# Substitutions in an antibody Fv designed against bacterial ribosomal protein uL29

Target, large ribosomal subunit protein uL29: MTVFLELMKKSATDLRAEYHALAREEMNLRFQHAAKQLKNTSSLRHVKRKKARVKTALCVILDKKG

Starting Fv, numbered sequentially along each chain: VH: QVQLVQSGAEVKKPGASVKVSCKASGYTFKYYVLHWVRQAPGQGLEWMGETQLAIGETTYNEKFKGKATMTRDTSTSTAYMELSSLRSEDTAVYYCTITDLLREAEEYWGQGTLVTVSS VL: DIVMTQTPLSLSVTPGQPASISCRSSQSLVDSDGNTLLEWYLQKPGQSPKLLIYKASNRASGVPDRFSGSGSGTDFTLKISRVEAEDVGVYYCFQLDDELLTFGQGTKLEIK

A model of the two together, with the target as the first chain:
Amino acid sequence: MTVFLELMKKSATDLRAEYHALAREEMNLRFQHAAKQLKNTSSLRHVKRKKARVKTALCVILDKKG
Amino acid sequence: QVQLVQSGAEVKKPGASVKVSCKASGYTFKYYVLHWVRQAPGQGLEWMGETQLAIGETTYNEKFKGKATMTRDTSTSTAYMELSSLRSEDTAVYYCTITDLLREAEEYWGQGTLVTVSS
Amino acid sequence: DIVMTQTPLSLSVTPGQPASISCRSSQSLVDSDGNTLLEWYLQKPGQSPKLLIYKASNRASGVPDRFSGSGSGTDFTLKISRVEAEDVGVYYCFQLDDELLTFGQGTKLEIK
């Protein structure tokens, strides 16, 4: 999967910032979903999956630095 | 050399459960994303879901939520897929496959596990 | 959900002749980084699937250069410049641009 290769090029600082941004976006989408205002529920699944991938990349980068 | 070895064929009755294993060797387990793919007899390939092996997070194909449970054990470098409430439609070969996080297009497949559900 | 449509579903080719397999996606497979998230797989009889092409046009390691992929957006083609007996099997296109990853229906290649 090519998306992980690009994530692995980022610094730990950039990955933490991206994780935080995605966590905020996920929270916003959860509120929209709970209020029945979310038109495309696949947006929430997409953000969740992307957040997990960023966390995986961060974990691997920090593990290799150890 | 990276290798994926899956558990052996299973014959089950409807309503039973089965747990398929996929053991990785020859590389650091948590540097992969692991996918499960099924193939019913005479049919095409169908993606079931993926596990981020470093963090244990799983994304399911919605079709298999409630049917499949995907887990992993980093200490034994083994991924698992449990299928519950088996029906004849669950008869298939189940593949595990991994994609290297550090190398583009490095991909390895298990040999497949035939699960047969019959009364 | 991204629907992947392959044509033809079956192909019979004389050895030494070219073959072409088409794959169409219901929406663009280009990601935000400009990568085309389309792969081609071959499953030989009795074997696990094997990656042939990634990012629409890049050959995987160990894949002969008679295999080539092309296309962008929604229309993709796998070409075999000269079919050999070991090329028999089922070819699948596969998209990984959506959170639900999907295969095409497969194209069975046979020797005539």

All structures and effects on binding described here were predicted computationally, not measured in the laboratory.

## Trial 1. Heavy Gln52 to Asn

Per the model, heavy Gln52 to Asn probably impaired recognition of the target. In the starting design, which served as the first parent, this CDR-H2 glutamine lay against target Phe4, Ala52, Arg53 and Thr56 and hydrogen-bonded to Thr56. The variant could not be placed with confidence. Asparagine keeps the amide but is one methylene shorter, so it may have fallen short of these partners.

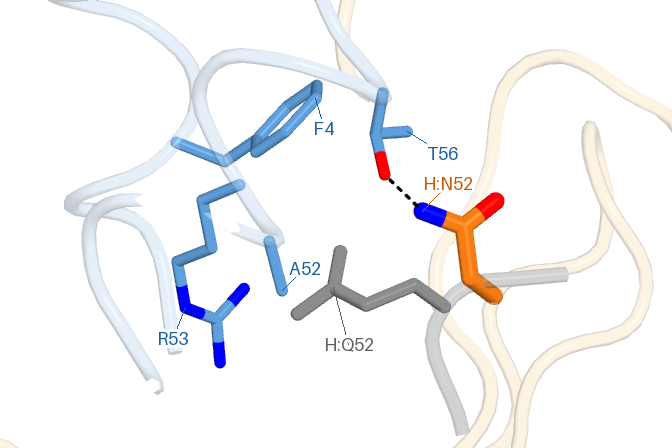
Heavy Gln52 to Asn near target Phe4, Ala52, Arg53 and Thr56, with the old side chain gray, the new one orange and target residues blue. Each close-up shows one of several predicted models, with close polar atoms joined by dashes; the text follows the consensus of the predictions, so the two can differ.

## Trial 2. Light Phe94 to Tyr

Following light Phe94 to Tyr, the Fv was predicted to bind about as strongly as before. The CDR-L3 phenylalanine had rested against target Met1, whereas the more polar tyrosine made no stable contact. Light Asp98 gained contact with target His46 and a salt bridge to Arg53, while light Glu99 stopped packing against Arg45. These shifts may have balanced out, and the parent was retained.

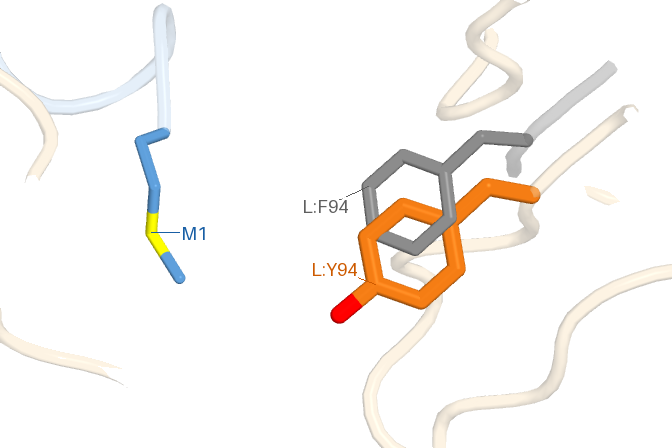
Light Phe94 to Tyr beside target Met1.

## Trial 3. Heavy Gln52 to Arg, heavy Leu101 to Ala, light Glu99 to Asp

For the variant combining heavy Gln52 to Arg, heavy Leu101 to Ala and light Glu99 to Asp, predicted affinity fell relative to the parent. No reliable complex emerged. Arginine would bring a positive charge near target Arg53, alanine would remove most of the leucine surface that met target Phe4, and aspartate would shorten the side chain paired with target Arg45. The trial could not separate these effects.

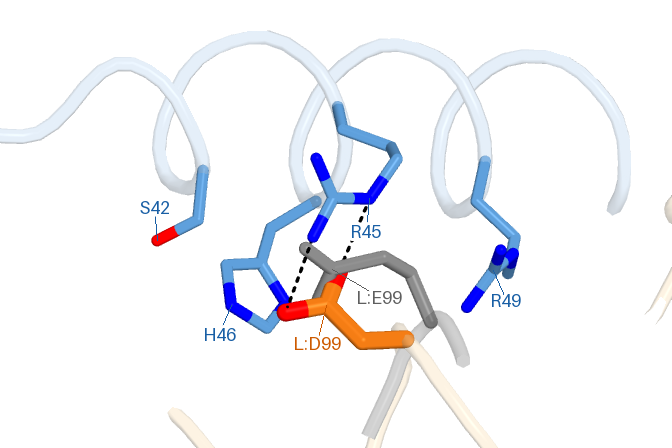
Light Glu99 to Asp with target Ser42, Arg45, His46 and Arg49.

## Trial 4. Heavy Ile55 to Val

Heavy Ile55 to Val probably made little difference to predicted binding. Isoleucine in CDR-H2 had touched target Ala52 and Lys55. Valine kept only Lys55, while heavy Thr59 picked up a contact with target Arg45. The smaller side chain, still β-branched, appeared adequate, but the parent was kept.

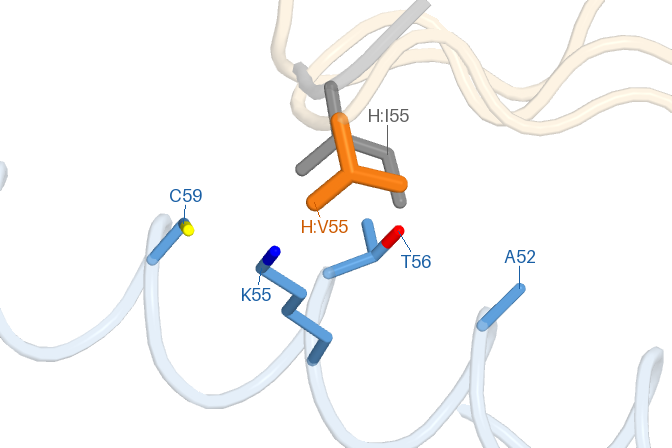
Heavy Ile55 to Val with target Ala52, Lys55, Thr56 and Cys59.

## Trial 5. Heavy Leu102 to Val, light Asp33 to Gly, light Leu37 to Tyr

Per the model, heavy Leu102 to Val, light Asp33 to Gly and light Leu37 to Tyr together probably left recognition intact. The shorter CDR-H3 valine kept target Lys64 but lost Met8. In CDR-L1, glycine gave up a marginal contact with target Glu6, and neither leucine nor tyrosine at position 37 engaged the target steadily. New contacts from heavy Trp47 to target Met1 and Arg49, and from heavy Trp109 to Met1, may have compensated. The parent was unchanged.

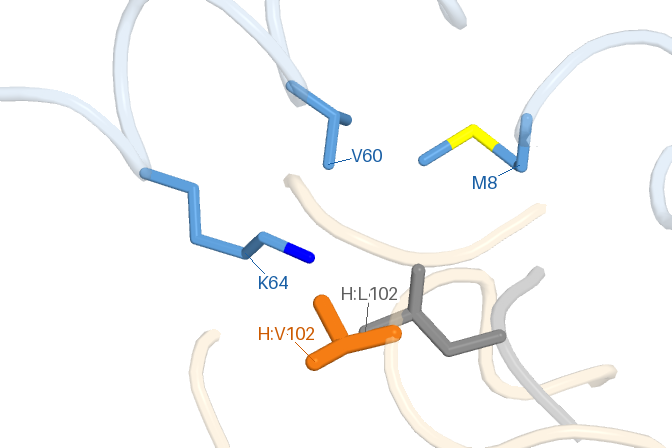
Heavy Leu102 to Val with target Met8, Val60 and Lys64.

## Trial 6. Heavy Glu50 to Val

Following heavy Glu50 to Val, the Fv was expected to bind more weakly. The CDR-H2 glutamate had formed a salt bridge with target Arg49, and the model found no dependable pose for the variant. Valine offers neither charge nor a hydrogen-bonding group, so the arginine was plausibly left without an important partner.

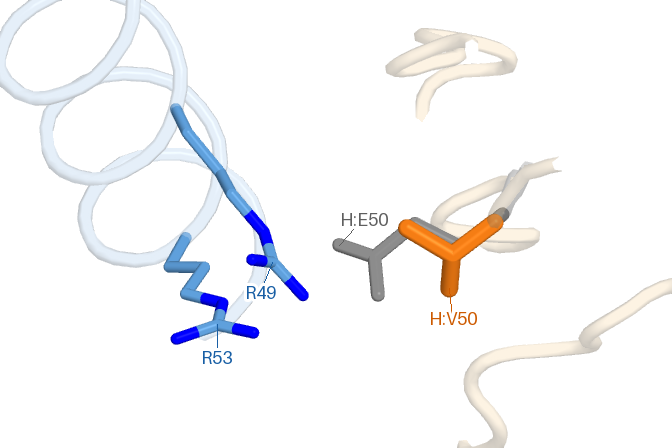
Heavy Glu50 to Val, laid onto the parent's pose, with target Arg49 and Arg53.

## Trial 7. Heavy Glu50 to Thr, heavy Leu101 to Phe, light Leu96 to Trp

With heavy Glu50 to Thr, heavy Leu101 to Phe and light Leu96 to Trp, computed affinity dropped below the parent's. The binding mode was uncertain. Threonine, like valine, could not form the salt bridge to target Arg49, and the aromatic rings may have crowded target Phe4 and Met1, which the respective leucines had contacted. No single substitution could be held responsible.

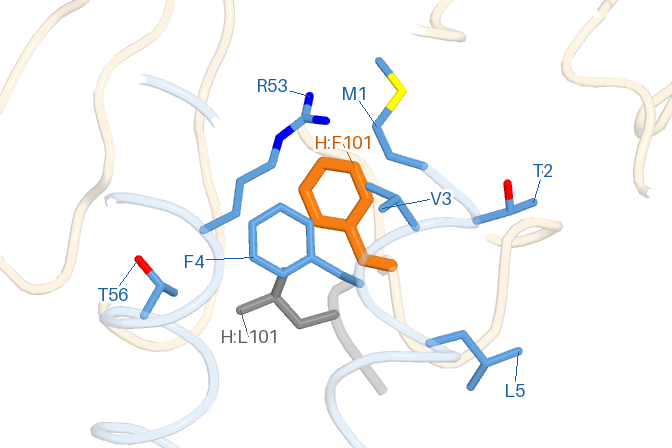
Heavy Leu101 to Phe, laid onto the parent's pose, with target Met1 through Leu5, Arg53 and Thr56.

## Trial 8. Heavy Tyr31 to Glu

Heavy Tyr31 to Glu probably impaired binding in the prediction. The CDR-H1 tyrosine had lain against target Val60 and Lys64 and hydrogen-bonded to Asp63, but the variant yielded no trustworthy structure. Glutamate lacks the ring's broad packing surface and may also have been repelled by Asp63.

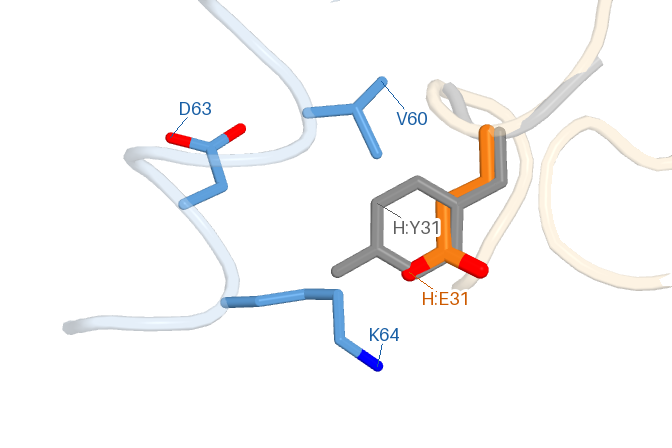
Heavy Tyr31 to Glu with target Val60, Asp63 and Lys64.

## Trial 9. Heavy Ile55 to Leu

Per the model, heavy Ile55 to Leu probably weakened recognition. Isoleucine had met target Ala52 and Lys55, while the leucine variant could not be positioned reliably. Since the two residues are isomers and valine had been tolerated, branching at the β-carbon seemed to matter more than size.

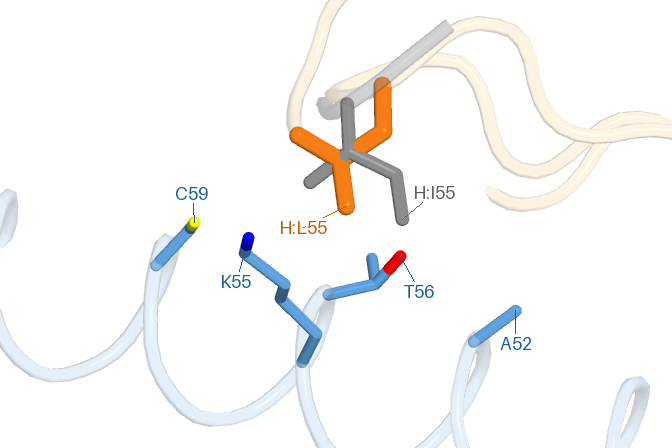
Heavy Ile55 to Leu with target Ala52, Lys55, Thr56 and Cys59.

## Trial 10. Heavy Val33 to Ile, Asp100 to His and Leu102 to Arg

Following heavy Val33 to Ile, Asp100 to His and Leu102 to Arg, the Fv was predicted to bind more strongly. Isoleucine in CDR-H1 retained target Phe4 and also reached Thr2. In CDR-H3, arginine kept target Met8 and exchanged packing on Lys64 for a hydrogen bond to the Val60 backbone, while position 100 made no lasting contact before or after.

Heavy His35 gained hydrogen bonds to target Thr2 and the Met1 backbone, heavy Thr99 shifted from Met1 to Thr2, and light Leu101 lost target Arg49. A closer fit around the target's N-terminus may have contributed, although no substitution could be credited alone. This variant became the parent.

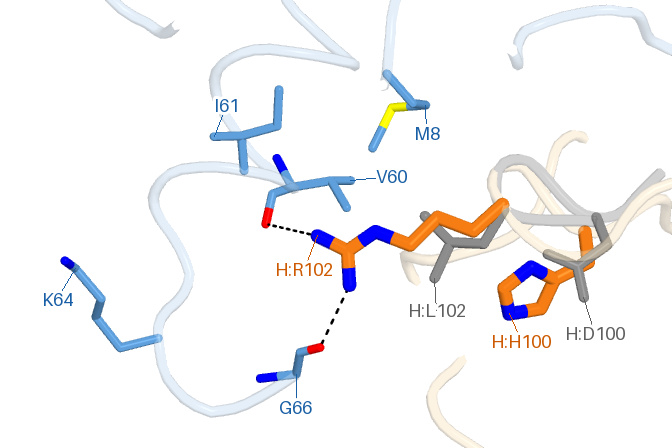
Heavy Leu102 to Arg and Asp100 to His with target Met8, Val60, Ile61, Lys64 and Gly66.

## Trial 11. Light Glu99 to Asp

For the light Glu99 to Asp variant, modelled affinity rose relative to the parent. The CDR-L3 glutamate had packed and formed a salt bridge with target Arg45. Aspartate preserved both interactions, added packing against target His46 and Arg49, and hydrogen-bonded to both the side chain and backbone of His46. The shorter acid apparently fitted this basic patch more closely, suggesting that the loss in trial 3 arose from the accompanying substitutions or the different parent. Asp99 was carried forward.

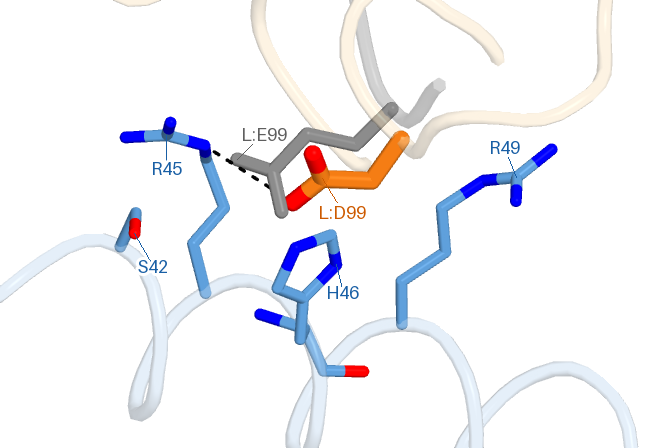
Light Glu99 to Asp with target Ser42, Arg45, His46 and Arg49.

## Trial 12. Heavy Glu57 to Phe

Heavy Glu57 to Phe probably had little effect on computed binding. The CDR-H2 glutamate had touched only target Ala52, whereas the ring also covered Lys48 and Arg49. Heavy Tyr31 gained packing on target Asp63 and Lys65, and heavy Gln52 on Phe4. However, heavy Ile33 and His35 lost interactions with target Thr2, and heavy Val37 lost Met1, possibly cancelling the gains. The parent was retained.

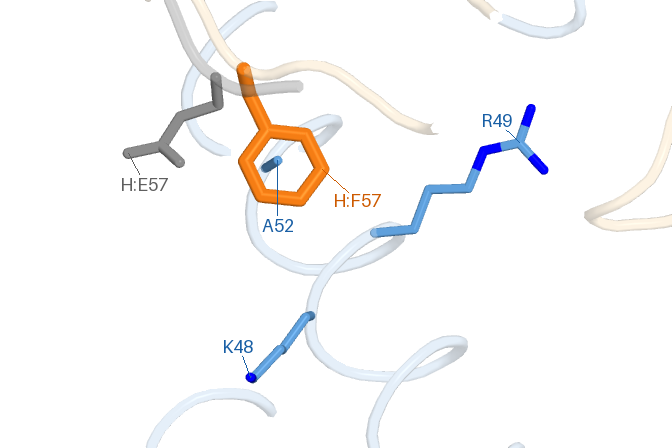
Heavy Glu57 to Phe with target Lys48, Arg49 and Ala52.

## Trial 13. Light Glu39 to Phe

Per the model, light Glu39 to Phe probably impaired recognition severely. The CDR-L1 glutamate had hydrogen-bonded to the backbone of target Met1, a residue that phenylalanine only grazed. Heavy His35 also lost its hold on Met1 and heavy Ile33 lost Thr2, despite new CDR-H3 contacts with target Met1, Leu5 and Met8. A bulky nonpolar ring likely suited the polar end of the target chain poorly and disturbed its seating.

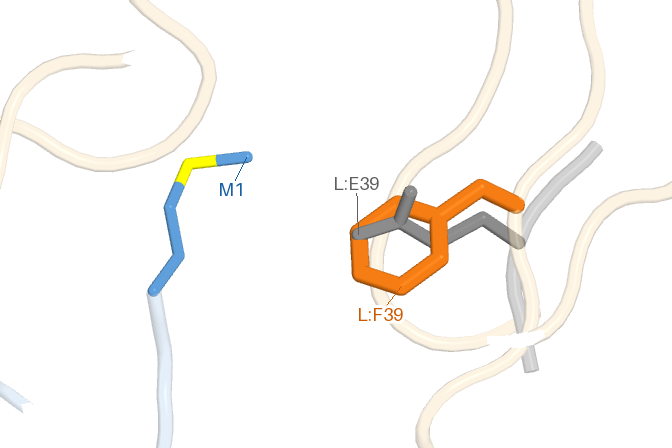
Light Glu39 to Phe beside target Met1.

## Trial 14. Heavy Ile33 to Leu

Following heavy Ile33 to Leu, the Fv was predicted to bind more weakly. Leucine kept target Phe4 but lost Thr2. Heavy His35 lost its hydrogen bonds to target Met1 and Thr2, and heavy Val37 lost Met1. New contacts elsewhere, including heavy Ala54 with target Cys59, evidently did not compensate. Isoleucine's shape seemed better suited to seating the target's N-terminus.

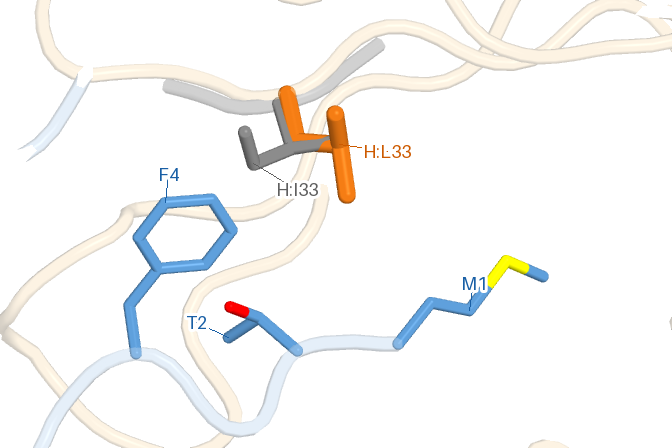
Heavy Ile33 to Leu with target Met1, Thr2 and Phe4.

## Trial 15. Heavy Glu104 to Val, light Asp98 to Tyr, light Asp99 to Gln

For the variant carrying heavy Glu104 to Val, light Asp98 to Tyr and light Asp99 to Gln, predicted affinity fell sharply. Valine packed against target Leu5 and tyrosine against His46, both previously marginal contacts, and the tyrosine's backbone hydrogen-bonded to His46. Glutamine, however, merely brushed target Ser42 and His46, giving up the Arg45 salt bridge and the hydrogen bonds of Asp99. Several contacts with target Thr2 also disappeared. Removing acids from beside the basic patch was a plausible cause, though no substitution was isolated.

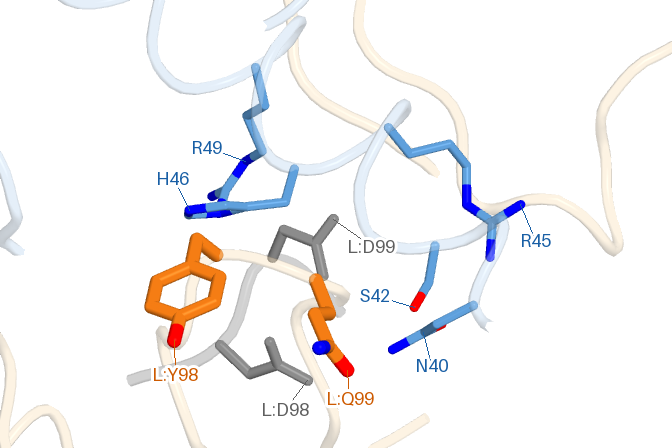
Light Asp99 to Gln and Asp98 to Tyr with target Asn40, Ser42, Arg45, His46 and Arg49.

## Trial 16. Light Leu100 to Asp

Light Leu100 to Asp probably improved binding, according to the model. The CDR-L3 leucine had made no consistent contact, whereas aspartate took over the salt bridge to target Arg45 from light Asp99. The backbones of light Asp99 and heavy Tyr60 now hydrogen-bonded to Arg45, and heavy Glu62 packed against it. The added acid appeared to draw this arginine into a fuller polar network, and the variant became the parent.

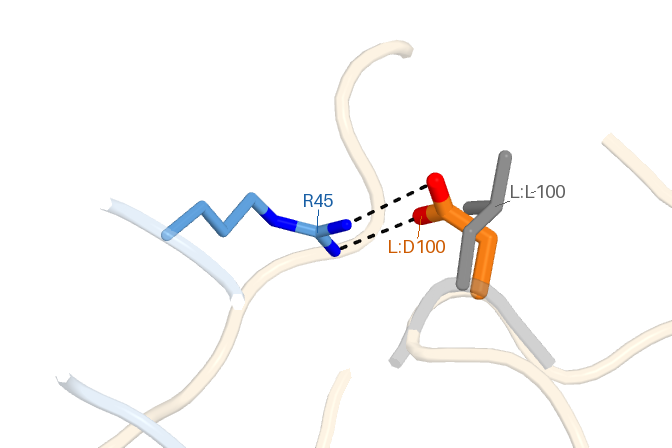
Light Leu100 to Asp beside target Arg45.

## Trial 17. Heavy Glu57 to Phe

Per the model, heavy Glu57 to Phe probably enhanced recognition in this parent. The ring again extended the contact from target Ala52 to Lys48 and Arg49, whose long side chains offer nonpolar surface. Heavy Gln52 gained a hydrogen bond to the backbone of target Arg53, and heavy Arg102 lost Met8. The N-terminal losses of trial 12 did not recur, perhaps because light Asp100 had steadied the complex. The substitution was kept.

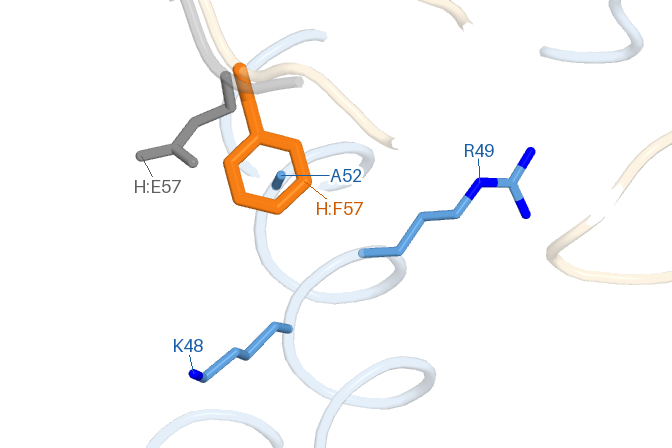
Heavy Glu57 to Phe with target Lys48, Arg49 and Ala52.

## Final design and target preferences

The best design overall was the variant from trial 17: VH: QVQLVQSGAEVKKPGASVKVSCKASGYTFKYYILHWVRQAPGQGLEWMGETQLAIGFTTYNEKFKGKATMTRDTSTSTAYMELSSLRSEDTAVYYCTITHLRREAEEYWGQGTLVTVSS VL: DIVMTQTPLSLSVTPGQPASISCRSSQSLVDSDGNTLLEWYLQKPGQSPKLLIYKASNRASGVPDRFSGSGSGTDFTLKISRVEAEDVGVYYCFQLDDDDLTFGQGTKLEIK

It carried heavy Ile33, Phe57, His100 and Arg102 and light Asp99 and Asp100. It was predicted to bind far better than the starting design, with a confidently modelled interface.

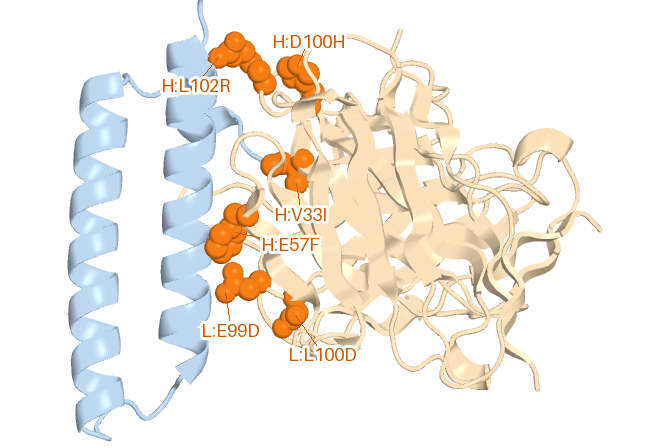
The final complex, with the target pale blue, the Fv pale orange and side chains that differ from the start as orange spheres.

At target Arg45, His46 and Arg49, the predictions favored acidic partners. In the final model, heavy Glu50 and light Asp99 paired with Arg49, light Asp100 and heavy Glu62 paired with Arg45, and light Asp99 hydrogen-bonded to His46.

Along the same helix, they favored close packing and well-placed polar groups. These came from glutamine at heavy 52 reaching target Thr56, a β-branched residue at heavy 55 against Lys55, and tyrosine at heavy 31 against Val60 and Asp63, with heavy Lys30 also pairing with Asp63. Phenylalanine at heavy 57 helped only once light Asp100 was present.

Target Met1 and Thr2 sat between the two chains, among nonpolar side chains and hydrogen-bonding partners such as heavy His35 and Thr99, while heavy Leu101 covered Phe4. Here the predictions preferred isoleucine to leucine at heavy 33, and glutamate to phenylalanine at light 39, although that glutamate's hydrogen bond was not evident in the final model.

The changes to avoid, on these predictions, were removing the acids that paired with target Arg45 and Arg49, shortening heavy Gln52, placing an acid at heavy 31, putting leucine at heavy 33 or 55, and replacing the polar partner of the target's N-terminus with a bulky ring.